User: The target is a TlpA family protein disulfide reductase from Acidobacteriota, paired with a 75-residue minibinder.

Target: MTNKRHAAHHDIYNRHTMKLLRSAVLAALTFASAQPFFADPLPVGKVAPALSVASESGQTINLSQYKGKVILLNFWATWCAPCRVEMPWFEEFSQKYKDKGFVVLGVSMDEGGWKVAGPVARKLKVTYPMGVNKGKSAAAYGITDALPVTYLIDRTGKIRAVKQGFGNKEDFEKTIQSLL

Starting binder: DDEFWDRFMEFVDRLFRREINREDFIRFFQDNRRFFRDNPRAFRYYLFLVRQNLGDRELERELRRLFDEDRARAQ

A model of the two together, with the target as the first chain:
Amino acid sequence: MTNKRHAAHHDIYNRHTMKLLRSAVLAALTFASAQPFFADPLPVGKVAPALSVASESGQTINLSQYKGKVILLNFWATWCAPCRVEMPWFEEFSQKYKDKGFVVLGVSMDEGGWKVAGPVARKLKVTYPMGVNKGKSAAAYGITDALPVTYLIDRTGKIRAVKQGFGNKEDFEKTIQSLL
Amino acid sequence: DDEFWDRFMEFVDRLFRREINREDFIRFFQDNRRFFRDNPRAFRYYLFLVRQNLGDRELERELRRLFDEDRARAQ
């Protein structure tokens, strides 16, 4: 059997199928090339990189402090309207699942730090752990202007879900429950 | 300030419920030109929303033109 399948029944059908496959590939490439705006988030299965953020009180929060817990890691900024819509959901999850080994960690990407992020977090009534990006530790997560970016990290520290962009509350909660 | 952000969050809710079209993006920008002028970071994110949800490059160019014209006039 040659690599063309050219002879199978197929000659017109195979050429038609190959044209459809080419068109589908071109359409997929067109969608992919429409995304050069930002870097890609880390893939499912990767060990979550170390992360250090600065709390409003000036304390360092390290992601490693939550070893053994399911972690919702949320990168946001005050200028990101979808981020502000999601954060009340994460507050609800934070309260609902805290005694089952679940934690939310919010990371503000605002250049103005807590001076800018603090009033917004208070307005949204967020009470879960929050920090501003400290140094370059968030760089390993590939964070750009394409916020929000949310990771679900299992108890062993592996990334089990990634959402870039505005998510769905039920989908987040279903994934959290599957990892508890 | 806070009133704008409440309107923007509601706009985003409608956008993700697929209730926002091309004309709605233009109208929301024009109703809030001063805020976008004073918050270019939010405007850059607004263009990202157009790209992500509509994929409409012509709308992006039009909004960018309107933004640039508004900034030039305010100077």

What is the site like?

Model: It centres on a largely hydrophobic patch of target W79, C80, A81, P82 and V85, alongside A146, L147 and F166, with charges at R84, K123 and D145. Binder helices 1 and 3 face it. All structures and outcomes here are computed, with no experiment behind them. Each variant is compared with the baseline, the best design so far.

User: Say we put Y45→M into the binder. Gain, loss, or no real change?

Model: A large predicted loss. In helix 3, tyrosine lies against target W79, C80, P82 and L147 and hydrogen-bonds to the L147 backbone. Methionine keeps the first three contacts but loses both links to L147. New contacts elsewhere apparently cannot replace the ring and its hydroxyl.

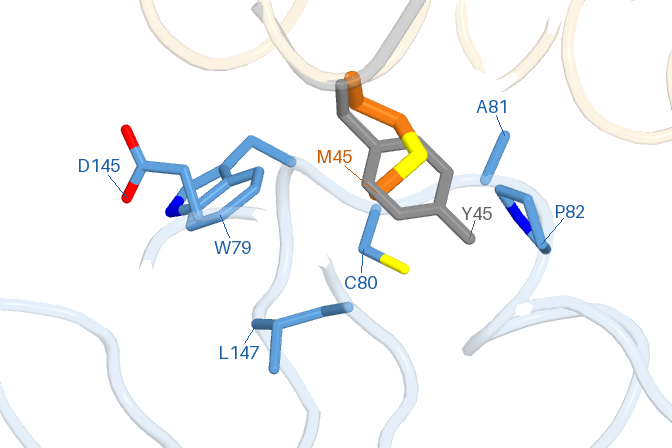
Y45→M near target W79, P82 and L147, with the old binder overlaid on the new pose, the old side chain gray, the new orange and target residues blue. These views use one predicted model apiece and draw its polar contacts as dashes; the text counts only contacts that most of the models share.

User: Is F48→V likely to strengthen binding?

Model: No, it is predicted to weaken it. This helix 3 phenylalanine rests on target F38 and A146, while valine makes no lasting contact, probably because it is too short.

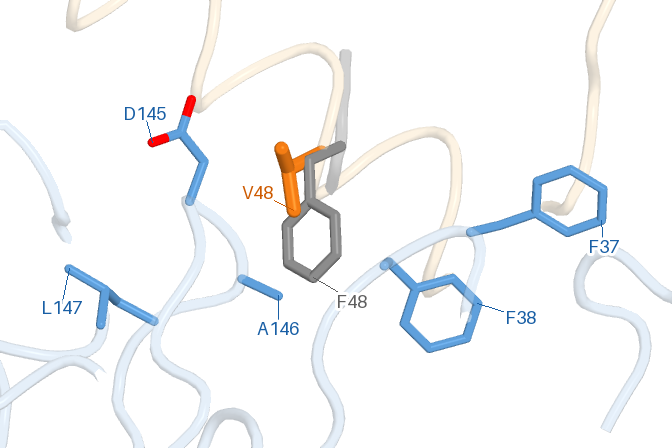
F48→V with target F37, F38 and A146.

User: If we introduce M9→W, should we expect improvement?

Model: No, expect a steep decline. Methionine in helix 1 fits against target R84 and V85. The tryptophan variant cannot be placed reliably, so its contacts are unknown; a bulky, rigid ring may not fit where a flexible chain does.

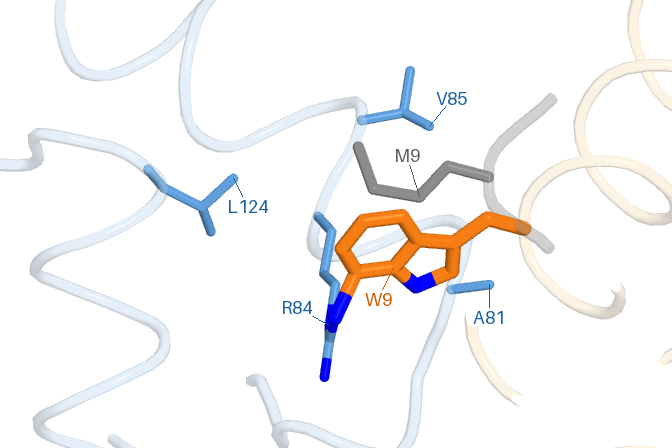
M9→W beside target R84 and V85.

User: Does the F16→Y variant bind less well than the baseline?

Model: No, it is predicted to bind better, and becomes the baseline. Either ring at this helix 1 position meets target F166. The hydroxyl may suit a partly exposed spot, but the contacts do not explain the gain.

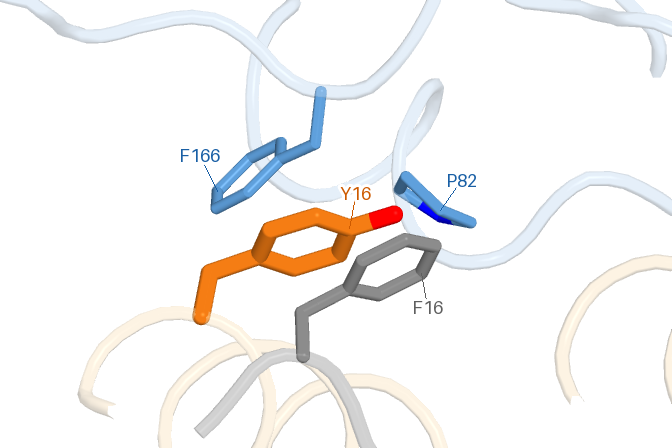
F16→Y with target P82 and F166.

User: Does D2→Q retain, exceed, or fall short of the baseline's binding?

Model: It falls short in the prediction. Aspartate, early in helix 1, forms a salt bridge with target K123. Neutral glutamine still touches that lysine without pairing charges, which likely costs more than binder Y16 gains by reaching target N168.

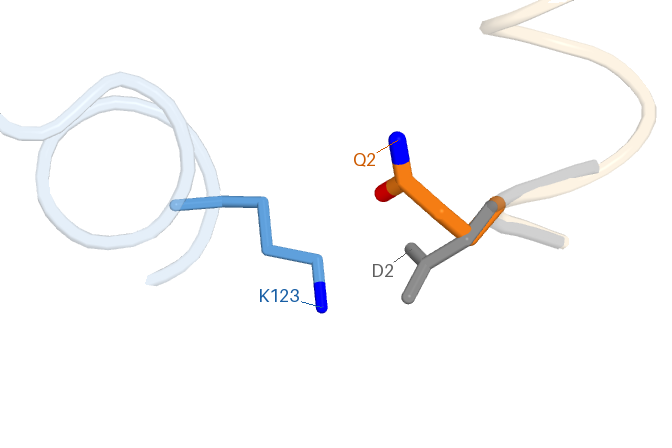
D2→Q next to target K123.

User: Tell me whether R41→H gains or loses affinity.

Model: It loses a great deal of predicted affinity. Arginine in helix 3 leans on target W79 and forms a salt bridge with D145; histidine keeps only the W79 contact. That alone does not establish whether the missing bridge or something particular to histidine is responsible.

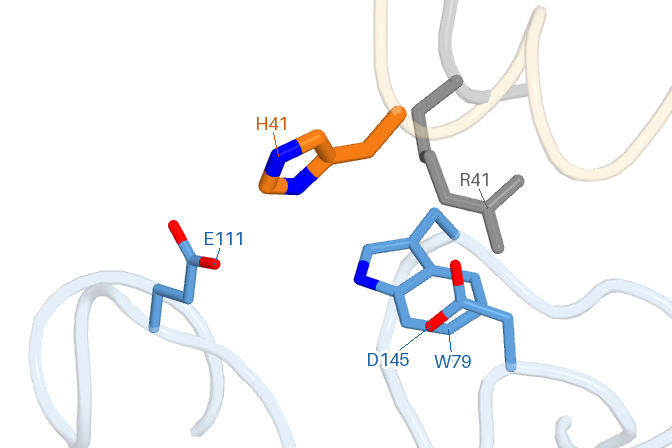
R41→H among target W79, E111 and D145.

User: Suppose we make Y45→L. Gain, loss, or no real change?

Model: A heavy predicted loss, with no dependable bound arrangement. Like methionine, leucine is hydrophobic but lacks tyrosine's ring and the hydroxyl for bonding to target L147. Hydrophobicity alone seems insufficient here.

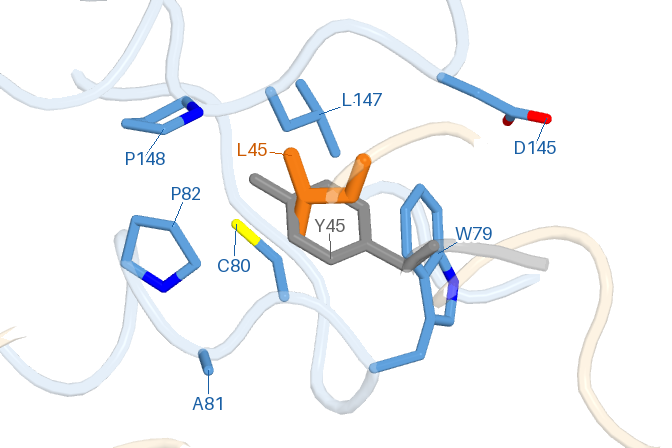
Y45→L with target W79, P82 and L147.

User: Is F8→Y likely to strengthen binding?

Model: Yes, stronger binding is predicted, and Y8 joins Y16 in the baseline. Both rings sit on target A81 from helix 1, and binder V12 now also reaches target V85. A subtle change in packing may help, as the hydroxyl has no evident target partner.

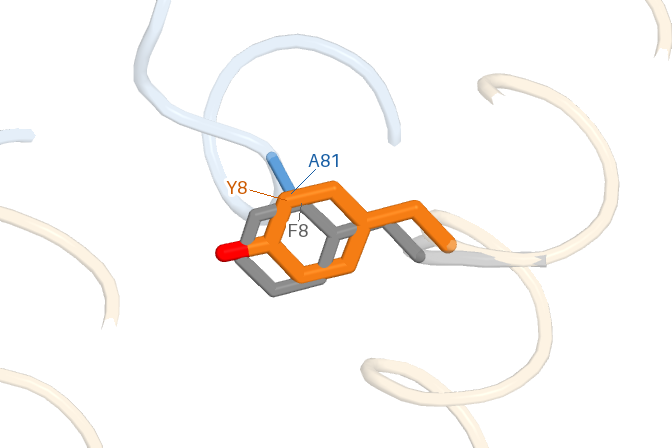
F8→Y beside target A81.

User: With A42→F, should we expect the binder to improve?

Model: No, expect a sharp decline. This helix 3 alanine only grazes target W79, and the phenylalanine variant has no trustworthy placement. There is probably too little room for a ring.

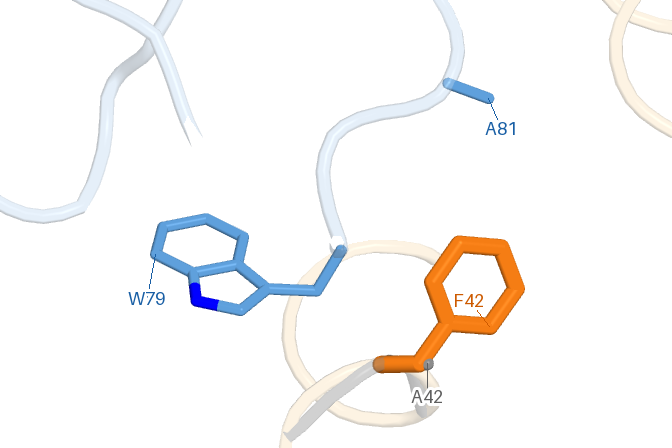
A42→F near target W79 and A81, with the variant overlaid on the earlier pose.

User: Does the W5→E variant bind less well than the baseline?

Model: Yes, far less well, as modelled. Tryptophan in helix 1 spans target W79, A81 and R84. Glutamate trades all that for a salt bridge with target K123. Neither this nor a new contact between binder Y16 and target P82 seems to replace the broad aromatic surface.

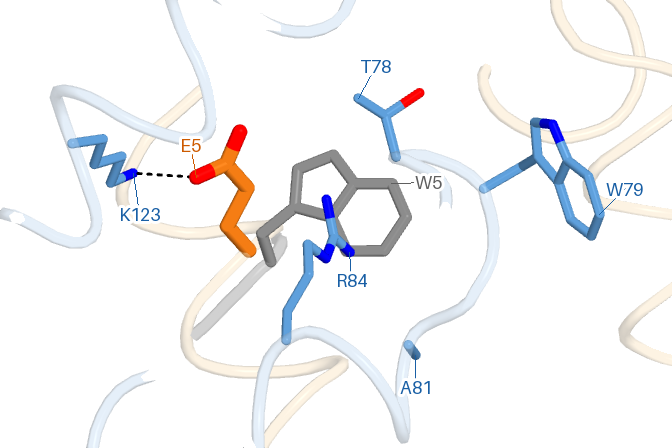
W5→E with target W79, A81, R84 and K123.

User: Determine whether F48→I retains, exceeds, or falls short of the baseline's binding.

Model: It is predicted to fall short. In this baseline, phenylalanine contacts target F37 and A146, whereas isoleucine meets only the charged D145. As with valine, a branched aliphatic chain appears a poor substitute for the ring.

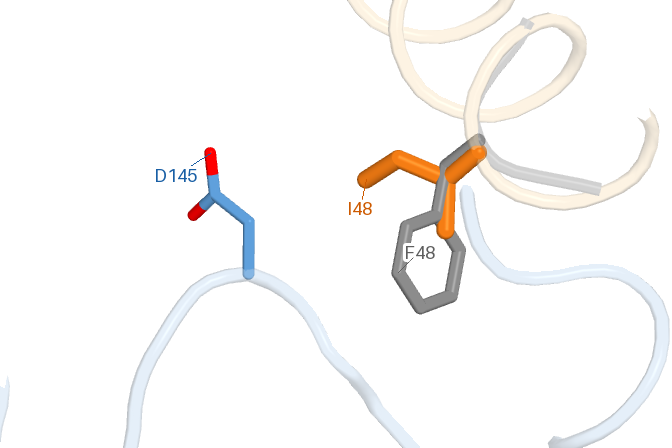
F48→I by target D145, with the old binder overlaid on the new pose.

User: Does R51→P gain or lose affinity?

Model: Its computed affinity drops sharply. Arginine merely brushes target F37, and proline brushes target H9 as the binder shifts. With so little contact at stake, the likelier cause is distortion of helix 3, since proline cannot donate a backbone hydrogen bond.

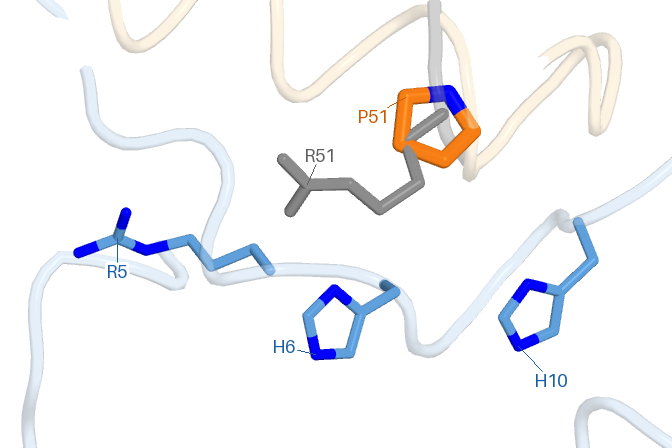
R51→P with target R5, H6 and H10, the old binder overlaid on the new pose.

User: Say we combine D13→S and Y45→R. Gain, loss, or no real change?

Model: A large predicted loss. In helix 1, aspartate skims target V85 and F166, and serine only V85. Arginine keeps tyrosine's hydrogen bond and its contacts with target W79 and P82, but loses the packing against C80 and L147. The binder shifts, picking up target L124 and F38. The other replacements of Y45 make arginine the suspect, though neither mutation is isolated.

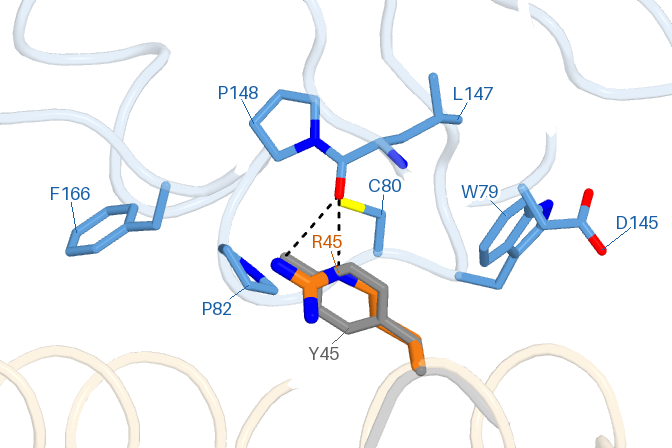
Y45→R near target W79, C80, P82 and L147, with the old binder overlaid on the new pose.

User: Is D13→V together with F35→Q likely to strengthen binding?

Model: Yes, according to the prediction, and both enter the baseline. The binder repositions, and valine settles against target V85, which aspartate hardly reaches, a plausible hydrophobic match. Binder position 35, in helix 2, has no stable target contact before or after. Either mutation, or both, could be responsible.

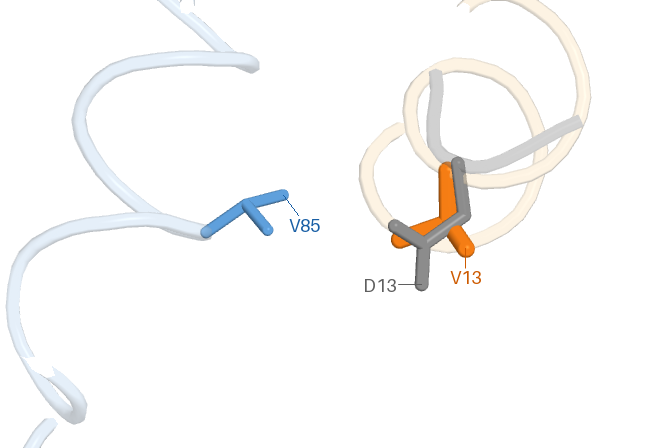
D13→V beside target V85, with the old binder overlaid on the new pose.

User: If we introduce R41→N, should we expect improvement?

Model: No, expect no meaningful change, so the baseline stays. Asparagine keeps the contact with target W79 in a shifted pose but gives up the salt bridge to D145. That bridge looks dispensable in this baseline, so its loss is a doubtful explanation for the histidine result.

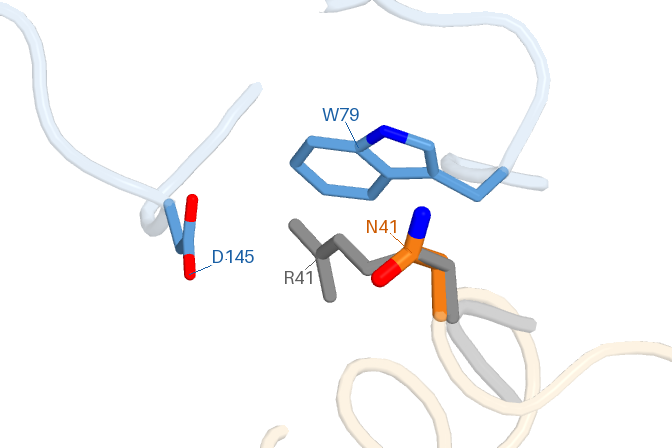
R41→N with target W79 and D145.

User: Does the L49→V variant bind less well than the baseline?

Model: No, it is predicted to bind about as well, and is not carried forward. Leucine in helix 3 lightly touches target P82; valine loses that touch as the binder moves. The contact seems to contribute little.

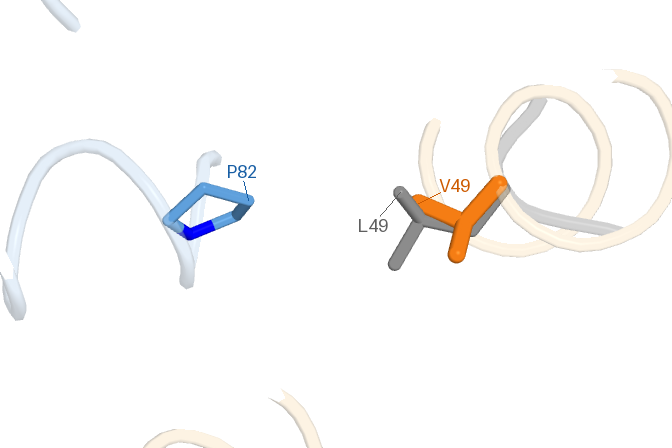
L49→V near target P82.

User: Does R41→Y retain, exceed, or fall short of the baseline's binding?

Model: It roughly retains it in the prediction, and arginine stays. Tyrosine still rests on target W79, exchanging the D145 salt bridge for a hydrogen bond to target E111. The pose changes, and binder V12 loses target V85. These effects may offset one another, or each may be small.

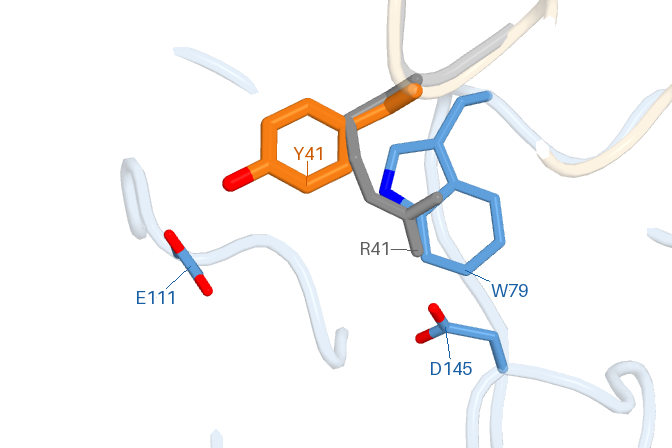
R41→Y among target W79, E111 and D145.

User: Which design ranks highest overall?

Model: The one carrying F8→Y, D13→V, F16→Y and F35→Q. It ranks far above the start, and its interface is predicted with confidence.

Its sequence: DDEFWDRYMEFVVRLYRREINREDFIRFFQDNRRQFRDNPRAFRYYLFLVRQNLGDRELERELRRLFDEDRARAQ

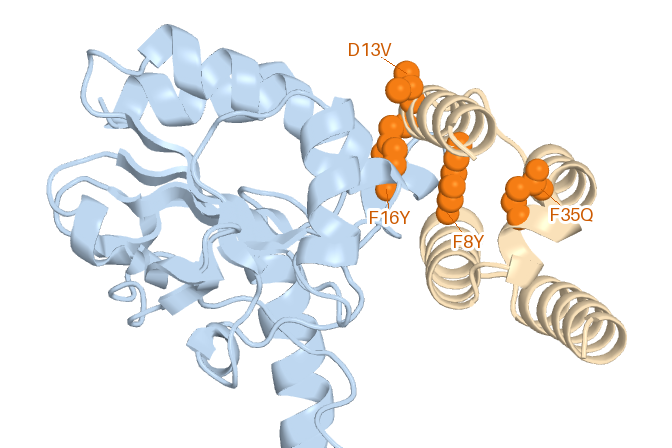
The final complex, with the target pale blue, the binder pale orange and side chains that differ from the start as orange spheres.

User: What does this target want from a binder?

Model: The predictions favor aromatic side chains on its hydrophobic patch. Binder W5 covers target W79, A81 and R84, while binder Y45 combines broad packing with a hydrogen bond to the target's L147 backbone. Binder F48, against target A146, outranks valine and isoleucine, and tyrosine outranks phenylalanine at binder positions 8 and 16.

Around target V85, they favor moderately sized hydrophobic residues: binder M9, V12 and possibly V13, whose effect is not separated from Q35. A negative charge at binder position 2 suits target K123. Binder R41 and R44 both pair with target D145, although position 41 also accepts asparagine or tyrosine.

They argue against bulky rings at binder positions 9 and 42, histidine at 41, proline at 51, and giving up the aromatic packing of W5 or Y45.